# Designing a minibinder against an acetyltransferase

The target is an acetyltransferase of the isoleucine patch superfamily, from Pseudomonadota.

Target sequence: MSKGQPDLSRFNNDGFERGAAKWREGLWTVVQAIFFASWLPGSAMRRSVLRLFGAYIGEGVVIKPRTRVKFPWRLRVGDNSWIGEDVWIDNLAPVIIGSNVCISQGVYLCTGSHNWSCATFDLITSAISIGDGAWVAAQSTVGPGVSIGEGAVLGLGSTATKDLEPWTINCGLPAVRLKMRSMF

Starting binder: SSEEKKEALRKLRAVRYKMAEQNDDEEGKKELYEAGEEFMEAFRNGDEDWQEKFIEFIKAMMRLPQ

Predicted structure:
Amino acid sequence: MSKGQPDLSRFNNDGFERGAAKWREGLWTVVQAIFFASWLPGSAMRRSVLRLFGAYIGEGVVIKPRTRVKFPWRLRVGDNSWIGEDVWIDNLAPVIIGSNVCISQGVYLCTGSHNWSCATFDLITSAISIGDGAWVAAQSTVGPGVSIGEGAVLGLGSTATKDLEPWTINCGLPAVRLKMRSMF
Amino acid sequence: SSEEKKEALRKLRAVRYKMAEQNDDEEGKKELYEAGEEFMEAFRNGDEDWQEKFIEFIKAMMRLPQ
Repeated sequence: MSKGQPDLSRFNNDGFERGAAKWREGLWTVVQAIFFASWLPGSAMRRSVLRLFGAYIGEGVVIKPRTRVKFPWRLRVGDNSWIGEDVWIDNLAPVIIGSNVCISQGVYLCTGSHNWSCATFDLITSAISIGDGAWVAAQSTVGPGVSIGEGAVLGLGSTATKDLEPWTINCGLPAVRLKMRSMF
Repeated sequence: SSEEKKEALRKLRAVRYKMAEQNDDEEGKKELYEAGEEFMEAFRNGDEDWQEKFIEFIKAMMRLPQ
């Protein structure tokens, strides 16, 4: 009986809203592949391109080469934040990054999952928020629906599957709180 | 590489053609082709303002009626 076993041929994504006209998404796909996700330098160009495609990008935002964004129109990044090299913002649902946030190299912000209890493998998406002053360290992953609190740290190579409290340092797979973040 | 640049430019010309082909706005299409040519020349030559011209090219594509 199909209820008891996965059957990916039955997957149906018709109900998923993509949030932009097909021509706009198509243009973004080409622009991203050729110039945005490339080795070419240029944070100013990357900020401008994202804004043209509907992202909110604050002042002084640094965007390094080889970054990828699924839906610019669902991205917000506050002032002075850094998006490191090879960061993948897989924002099928909104990703909201505050001000003075560092997203270090190779970070994966993943808003999508699937319902493991459905043979049809239905898509589930949930927004990610990252509070002001947070640091998401290199090669870490932030899962669907996770809130990273103001000033929180997700340590090198860690995976956040639950919310992280403000001003805490969190590490591991899954990440757990290690201690409070002390400034000075 | 030179070959990757040529392929990128070929793809962008195709996108420009597709964006323009169903449009009756002759002034908008003229602006689109002009902005595209300015960008492509600057990118090919490595002119320091090529990124600014790239942004203007994208804007021109987005200004056409949809």

All structures and binding outcomes here come from computational predictions, and none has been measured.

## Step 1: P65L

The binder with P65L is predicted to bind far more strongly than the starting design. Pro65, in the binder's third helix, has no steady contact with the target, whereas leucine rests against the target's Trp23 and Leu27. The swap probably helps both by covering these nonpolar side chains and by replacing a residue that disrupts helices. Elsewhere, binder Ala8 reaches target Phe35 and binder Gln51 gains a hydrogen bond to the backbone of target Met45. This becomes the working design.

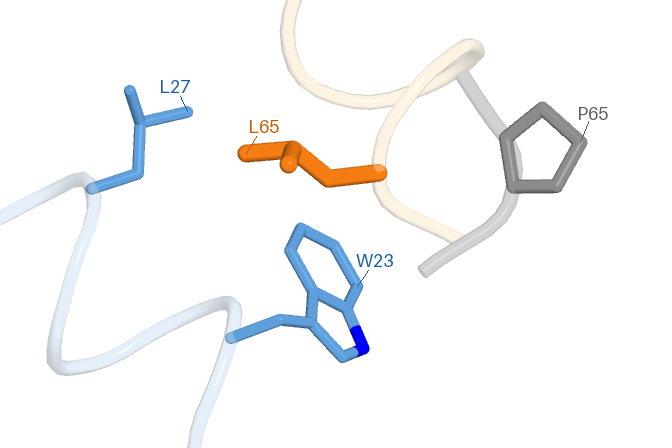
P65L beside target Trp23 and Leu27, with the old binder laid onto the new pose, the old side chain gray, the new one orange and target residues blue. The close-ups each come from a single predicted structure, whose polar contacts are dashed; only those that persist from model to model count as bonds in the text.

## Step 2: M62R

M62R is expected to weaken the complex greatly. Binder Met62, in the third helix, lies among the target's Trp23, Leu27, Leu52 and Phe53. With arginine, the binder has no reliable pose at all. A charged group is probably a poor fit for this greasy patch, and Met62 stays.

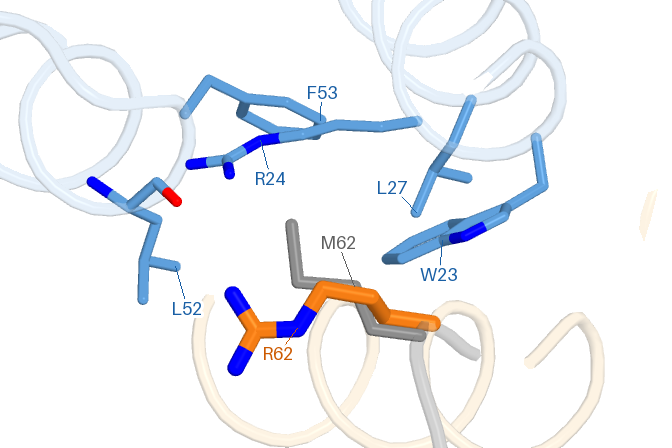
M62R with target Trp23, Arg24, Leu27, Leu52 and Phe53.

## Step 3: Q51E

Computationally, the binder carrying Q51E compares favorably with the working design. In the third helix, either side chain touches the target's Ala44 and Met45 and hydrogen-bonds to the Met45 backbone, so the contacts alone do not explain the gain. These target residues lie near the start of a helix, however, where exposed backbone NH groups may prefer a negatively charged partner. Glu51 is carried forward.

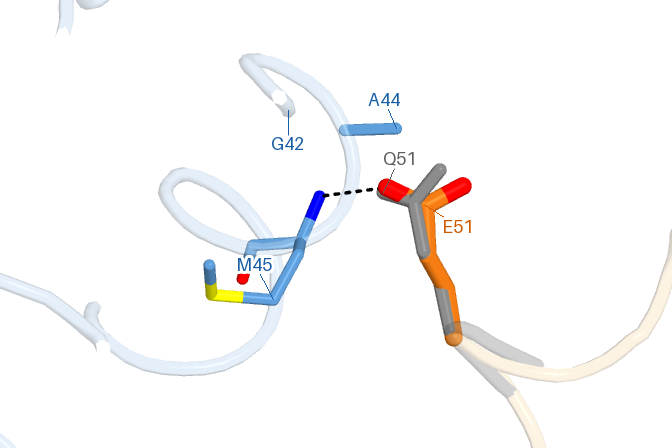
Q51E with target Gly42, Ala44 and Met45.

## Step 4: F39Y

With F39Y, predicted binding is sharply diminished. Both rings sit against the target's Phe35 from the binder's second helix, so no lost contact accounts for the drop. The added hydroxyl may be hard to accommodate among its present neighbors. The working design keeps Phe39.

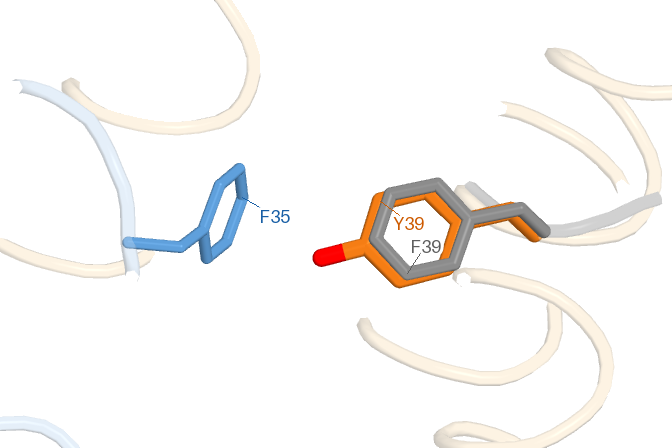
F39Y with target Phe35.

## Step 5: K11R and M19I

When it comes to K11R and M19I, modelled binding gets better. Both swaps lie in the binder's first helix. Arg11 leans on the target's Ile34 as lysine does, and neither methionine nor isoleucine at position 19 makes steady contact with the target. The contacts offer no explanation, and neither swap can be credited alone. Both enter the working design.

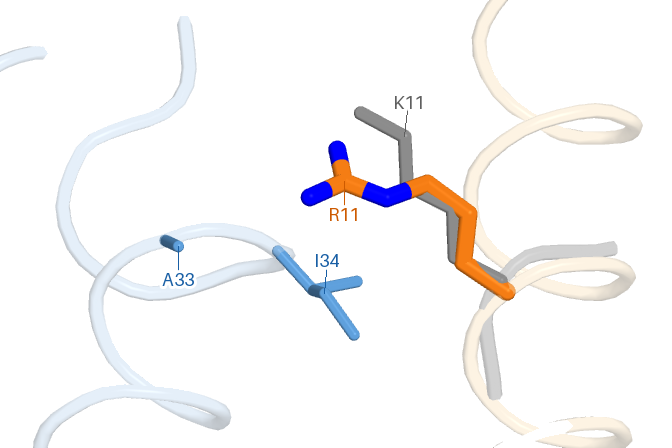
K11R with target Ala33 and Ile34.

## Step 6: E4A, F39Y and E51L

The binder with E4A, F39Y and E51L is a far weaker predicted partner than the working design. Trimming binder Glu4, in the first helix, gives up the target's Trp39 and leaves only a glancing touch on its Leu40. Binder Tyr39 merely grazes target Phe35. Binder Leu51 keeps target Ala44 and Met45 and adds Ser48, but its side chain cannot make the backbone hydrogen bond.

The binder's Leu12, Phe43 and Ile58 also lose contacts. F39Y is already costly by itself in step 4, so the share of the other swaps is uncertain. None is kept.

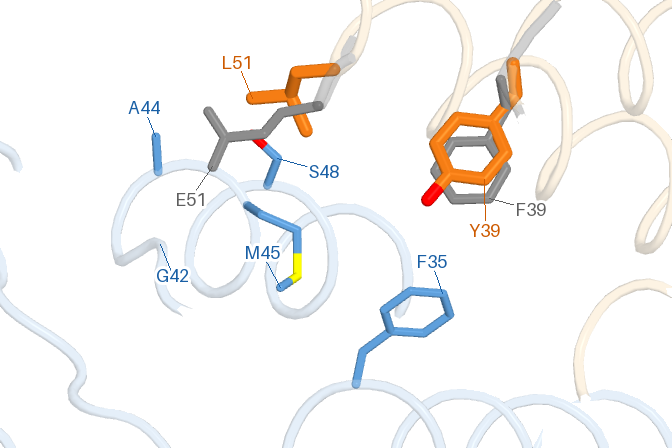
E51L and F39Y with target Phe35, Gly42, Ala44, Met45 and Ser48.

## Step 7: S1Q, R11F and M62W

Together, S1Q, R11F and M62W are expected to weaken the complex severely, and no trustworthy pose emerges. In the working design, Ser1 at the binder's tip only brushes target Trp39, binder Arg11 lies on target Ile34, and binder Met62 occupies its nonpolar patch. A bulky, rigid tryptophan may not fit where methionine can bend, although the other swaps could also be responsible. The working design is unchanged.

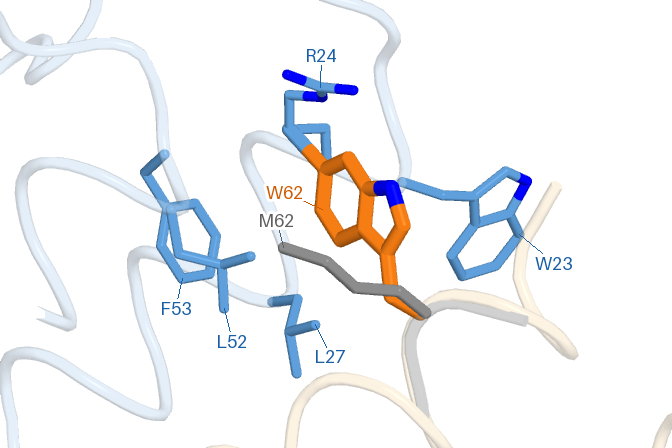
M62W with target Trp23, Arg24, Leu27, Leu52 and Phe53.

## Step 8: F54A

In the computed complex, the binder carrying F54A compares unfavorably with the working design. From the third helix, Phe54 spans the target's Val31, Phe35, Met45 and Val49, while alanine retains only Phe35. Binder Trp50 and Ile58 pick up contacts, but binder Ala8 and Phe43 both lose target Phe35. Removing the ring probably leaves space that the present neighbors fill poorly. The swap is set aside.

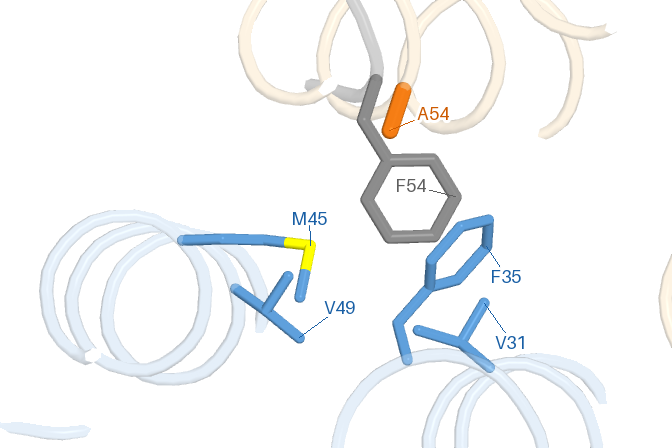
F54A with target Val31, Phe35, Met45 and Val49.

## Step 9: V15A, E34Q and F54L

With V15A, E34Q and F54L, predicted binding is diminished. Shortening binder Val15, in the first helix, removes its contact with target Val30. Binder position 34, in the second helix, has no steady contact before or after. Binder Leu54 holds the target's Phe35 and Met45 but lets go of Val31 and Val49, and binder Glu51 loses its hydrogen bond to the target backbone. Thinner nonpolar packing is a plausible cause, though no single swap is isolated. All are dropped.

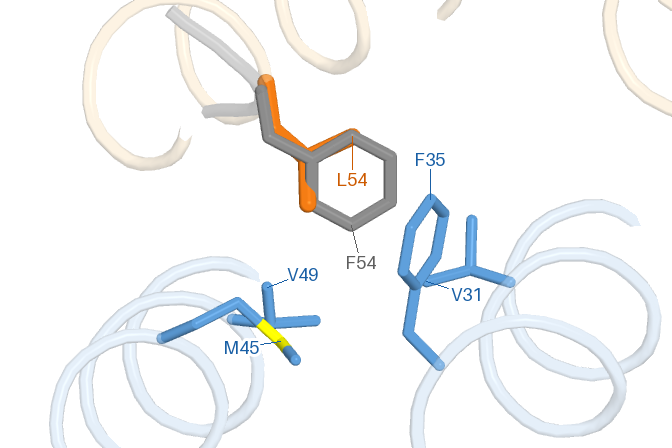
F54L with target Val31, Phe35, Met45 and Val49.

## Step 10: L12K

As for L12K, modelled binding gets much worse. Leu12, in the binder's first helix, nestles against the target's Ile34 and Phe35, and with lysine the binder cannot be placed with confidence. These target side chains offer nothing to offset a buried charge, which is the likely difficulty. Leu12 remains.

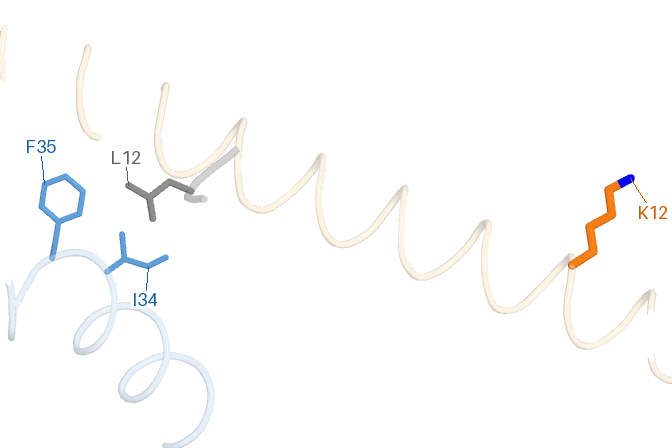
L12K with target Ile34 and Phe35, the variant laid onto the earlier design's pose.

## Step 11: A8H

The binder with A8H is predicted to bind more weakly than the working design. Ala8, in the first helix, touches target Phe35. Histidine keeps that contact, reaches target Leu40 and hydrogen-bonds to the backbone of target Ile34. These richer contacts do not explain the decline, though a larger side chain may be awkward in the current packing. The swap is not adopted.

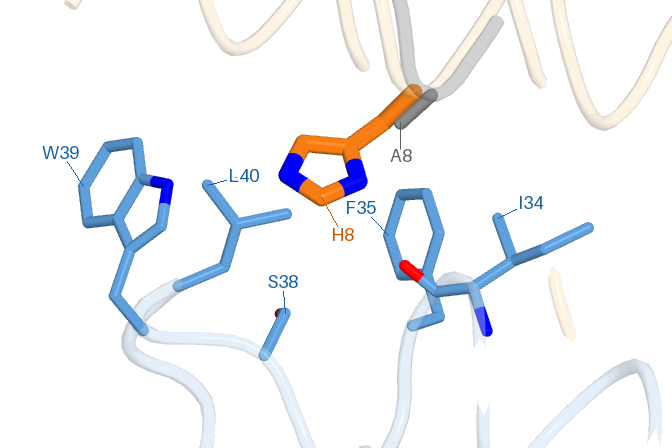
A8H with target Ile34, Phe35, Ser38, Trp39 and Leu40.

## Step 12: E4M and F43L

E4M and F43L are expected to weaken the complex. Binder Met4 rests on target Trp39 just as glutamate does. In the binder's second helix, Phe43 touches the target's Phe35 and Leu40, while the smaller leucine reaches only Phe35. That shorter reach may be the cost, but the swaps are not separated. Neither is carried forward.

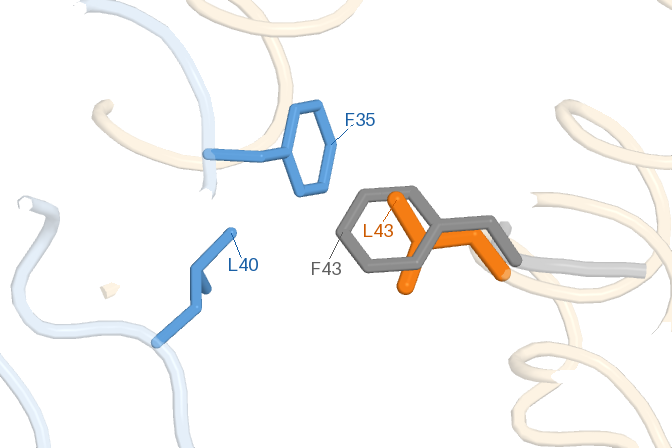
F43L with target Phe35 and Leu40.

## Step 13: A8F, M62F and L65I

Computationally, the binder carrying A8F, M62F and L65I falls far below the working design, with no dependable pose. The swaps alter the binder's Ala8 beside target Phe35, and its Met62 and Leu65, which share target Trp23 and Leu27. Every new side chain is hydrophobic, so shape is the likelier problem: the rings add bulk, and isoleucine branches close to the backbone. The responsible swap is unknown, and all are discarded.

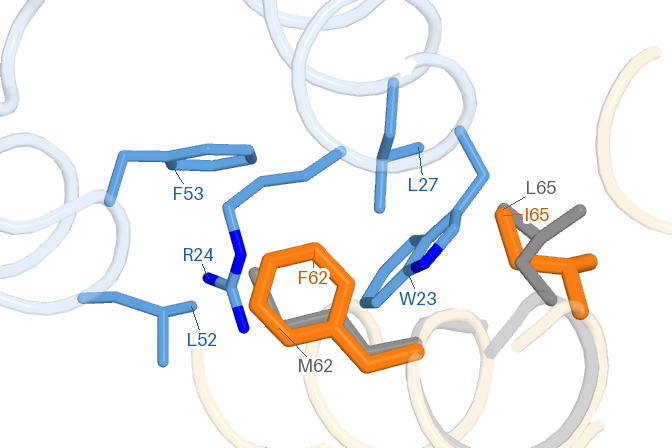
M62F and L65I with target Trp23, Arg24, Leu27, Leu52 and Phe53.

## Step 14: A8R, L12D and M61F

With A8R, L12D and M61F, predicted binding is greatly diminished, and the pose is again unresolved. Binder positions 8 and 12 become charged where they had faced target Phe35, and a ring replaces binder Met61, which lies on target Leu27 from the third helix. The result echoes L12K and fits a need for a nonpolar residue at position 12, but says little about Phe61 by itself. The working design stands.

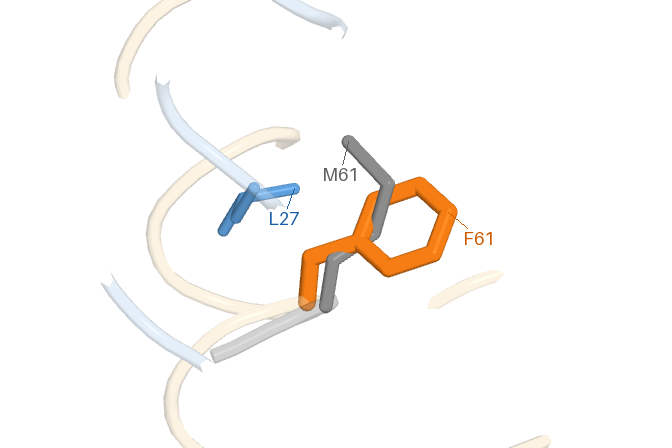
M61F with target Leu27.

## Step 15: A8H, F39Y and F54A

When A8H, F39Y and F54A come together, modelled binding gets better, although each is unfavorable when tried alone. Binder His8 goes beyond alanine's contact with target Phe35, touching Ile34 and Leu40 as well and hydrogen-bonding to the Ile34 backbone. Binder Tyr39 stays on target Phe35. Binder Ala54 gives up target Val31 and Val49 but holds Phe35 and Met45.

The surrounding contacts shift too. Binder Lys5, Val15 and Trp50 gain target Trp39, Ile34 and Pro41, respectively, while binder Leu12, Phe43 and Ile55 lose contacts. Since all three swaps border target Phe35, shrinking position 54 may make room for the larger residues at 8 and 39. This is an inference, and the gain belongs to the combination, which is kept.

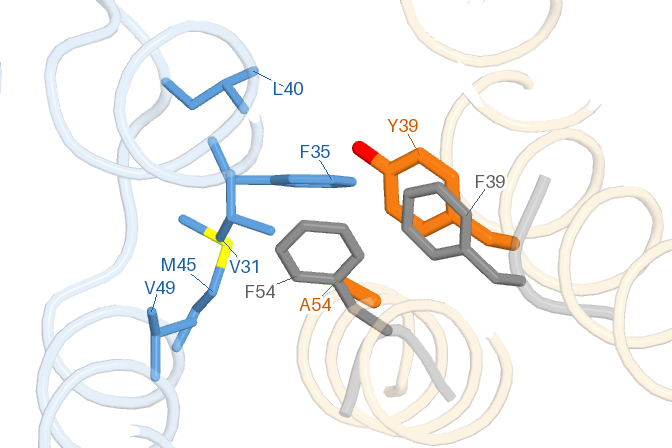
F54A and F39Y with target Val31, Phe35, Leu40, Met45 and Val49.

## The final design

The best design overall is that of step 15, carrying A8H, K11R, M19I, F39Y, Q51E, F54A and P65L. Its interface is confidently modelled, and it is predicted to bind far better than the starting binder.

Final binder: SSEEKKEHLRRLRAVRYKIAEQNDDEEGKKELYEAGEEYMEAFRNGDEDWEEKAIEFIKAMMRLLQ

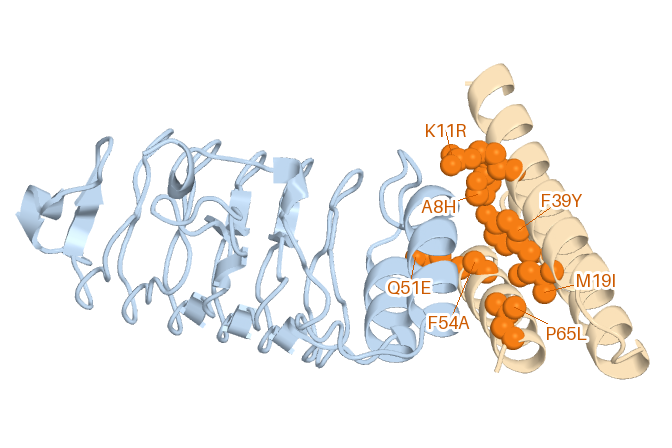
The whole final complex, with the target pale blue, the binder pale orange and side chains that differ from the start as orange spheres.

## What this target wants from a binder

The predictions favor broad nonpolar coverage from the binder's third helix. Leu65 covers the target's Trp23 and Leu27, and flexible Met62 meets its Leu27, Leu52 and Phe53, with binder Ile55, Ile58 and Met61 extending the surface. Every variant that replaces Met62, whether with a charge or a ring, loses a reliable pose.

Around the target's Ile34 and Phe35, the predictions favor leucine at binder position 12 and disfavor charge there. Binder Val15 and Phe43 are worth retaining, though that evidence comes from combined swaps. Binder positions 8, 39 and 54 are best chosen as a set: histidine, tyrosine and alanine are favored together, while introducing any one alone lowers predicted binding.

The favored polar groups meet the target's backbone. In the final model, binder Glu51 hydrogen-bonds to target Ala44 and Met45, binder His8 to target Ile34, and binder Arg11 to target Ala33. Glutamate at position 51 has the most direct support of these. Overall, the predictions favor keeping charge off the nonpolar patches and adding bulk only where neighboring side chains leave room.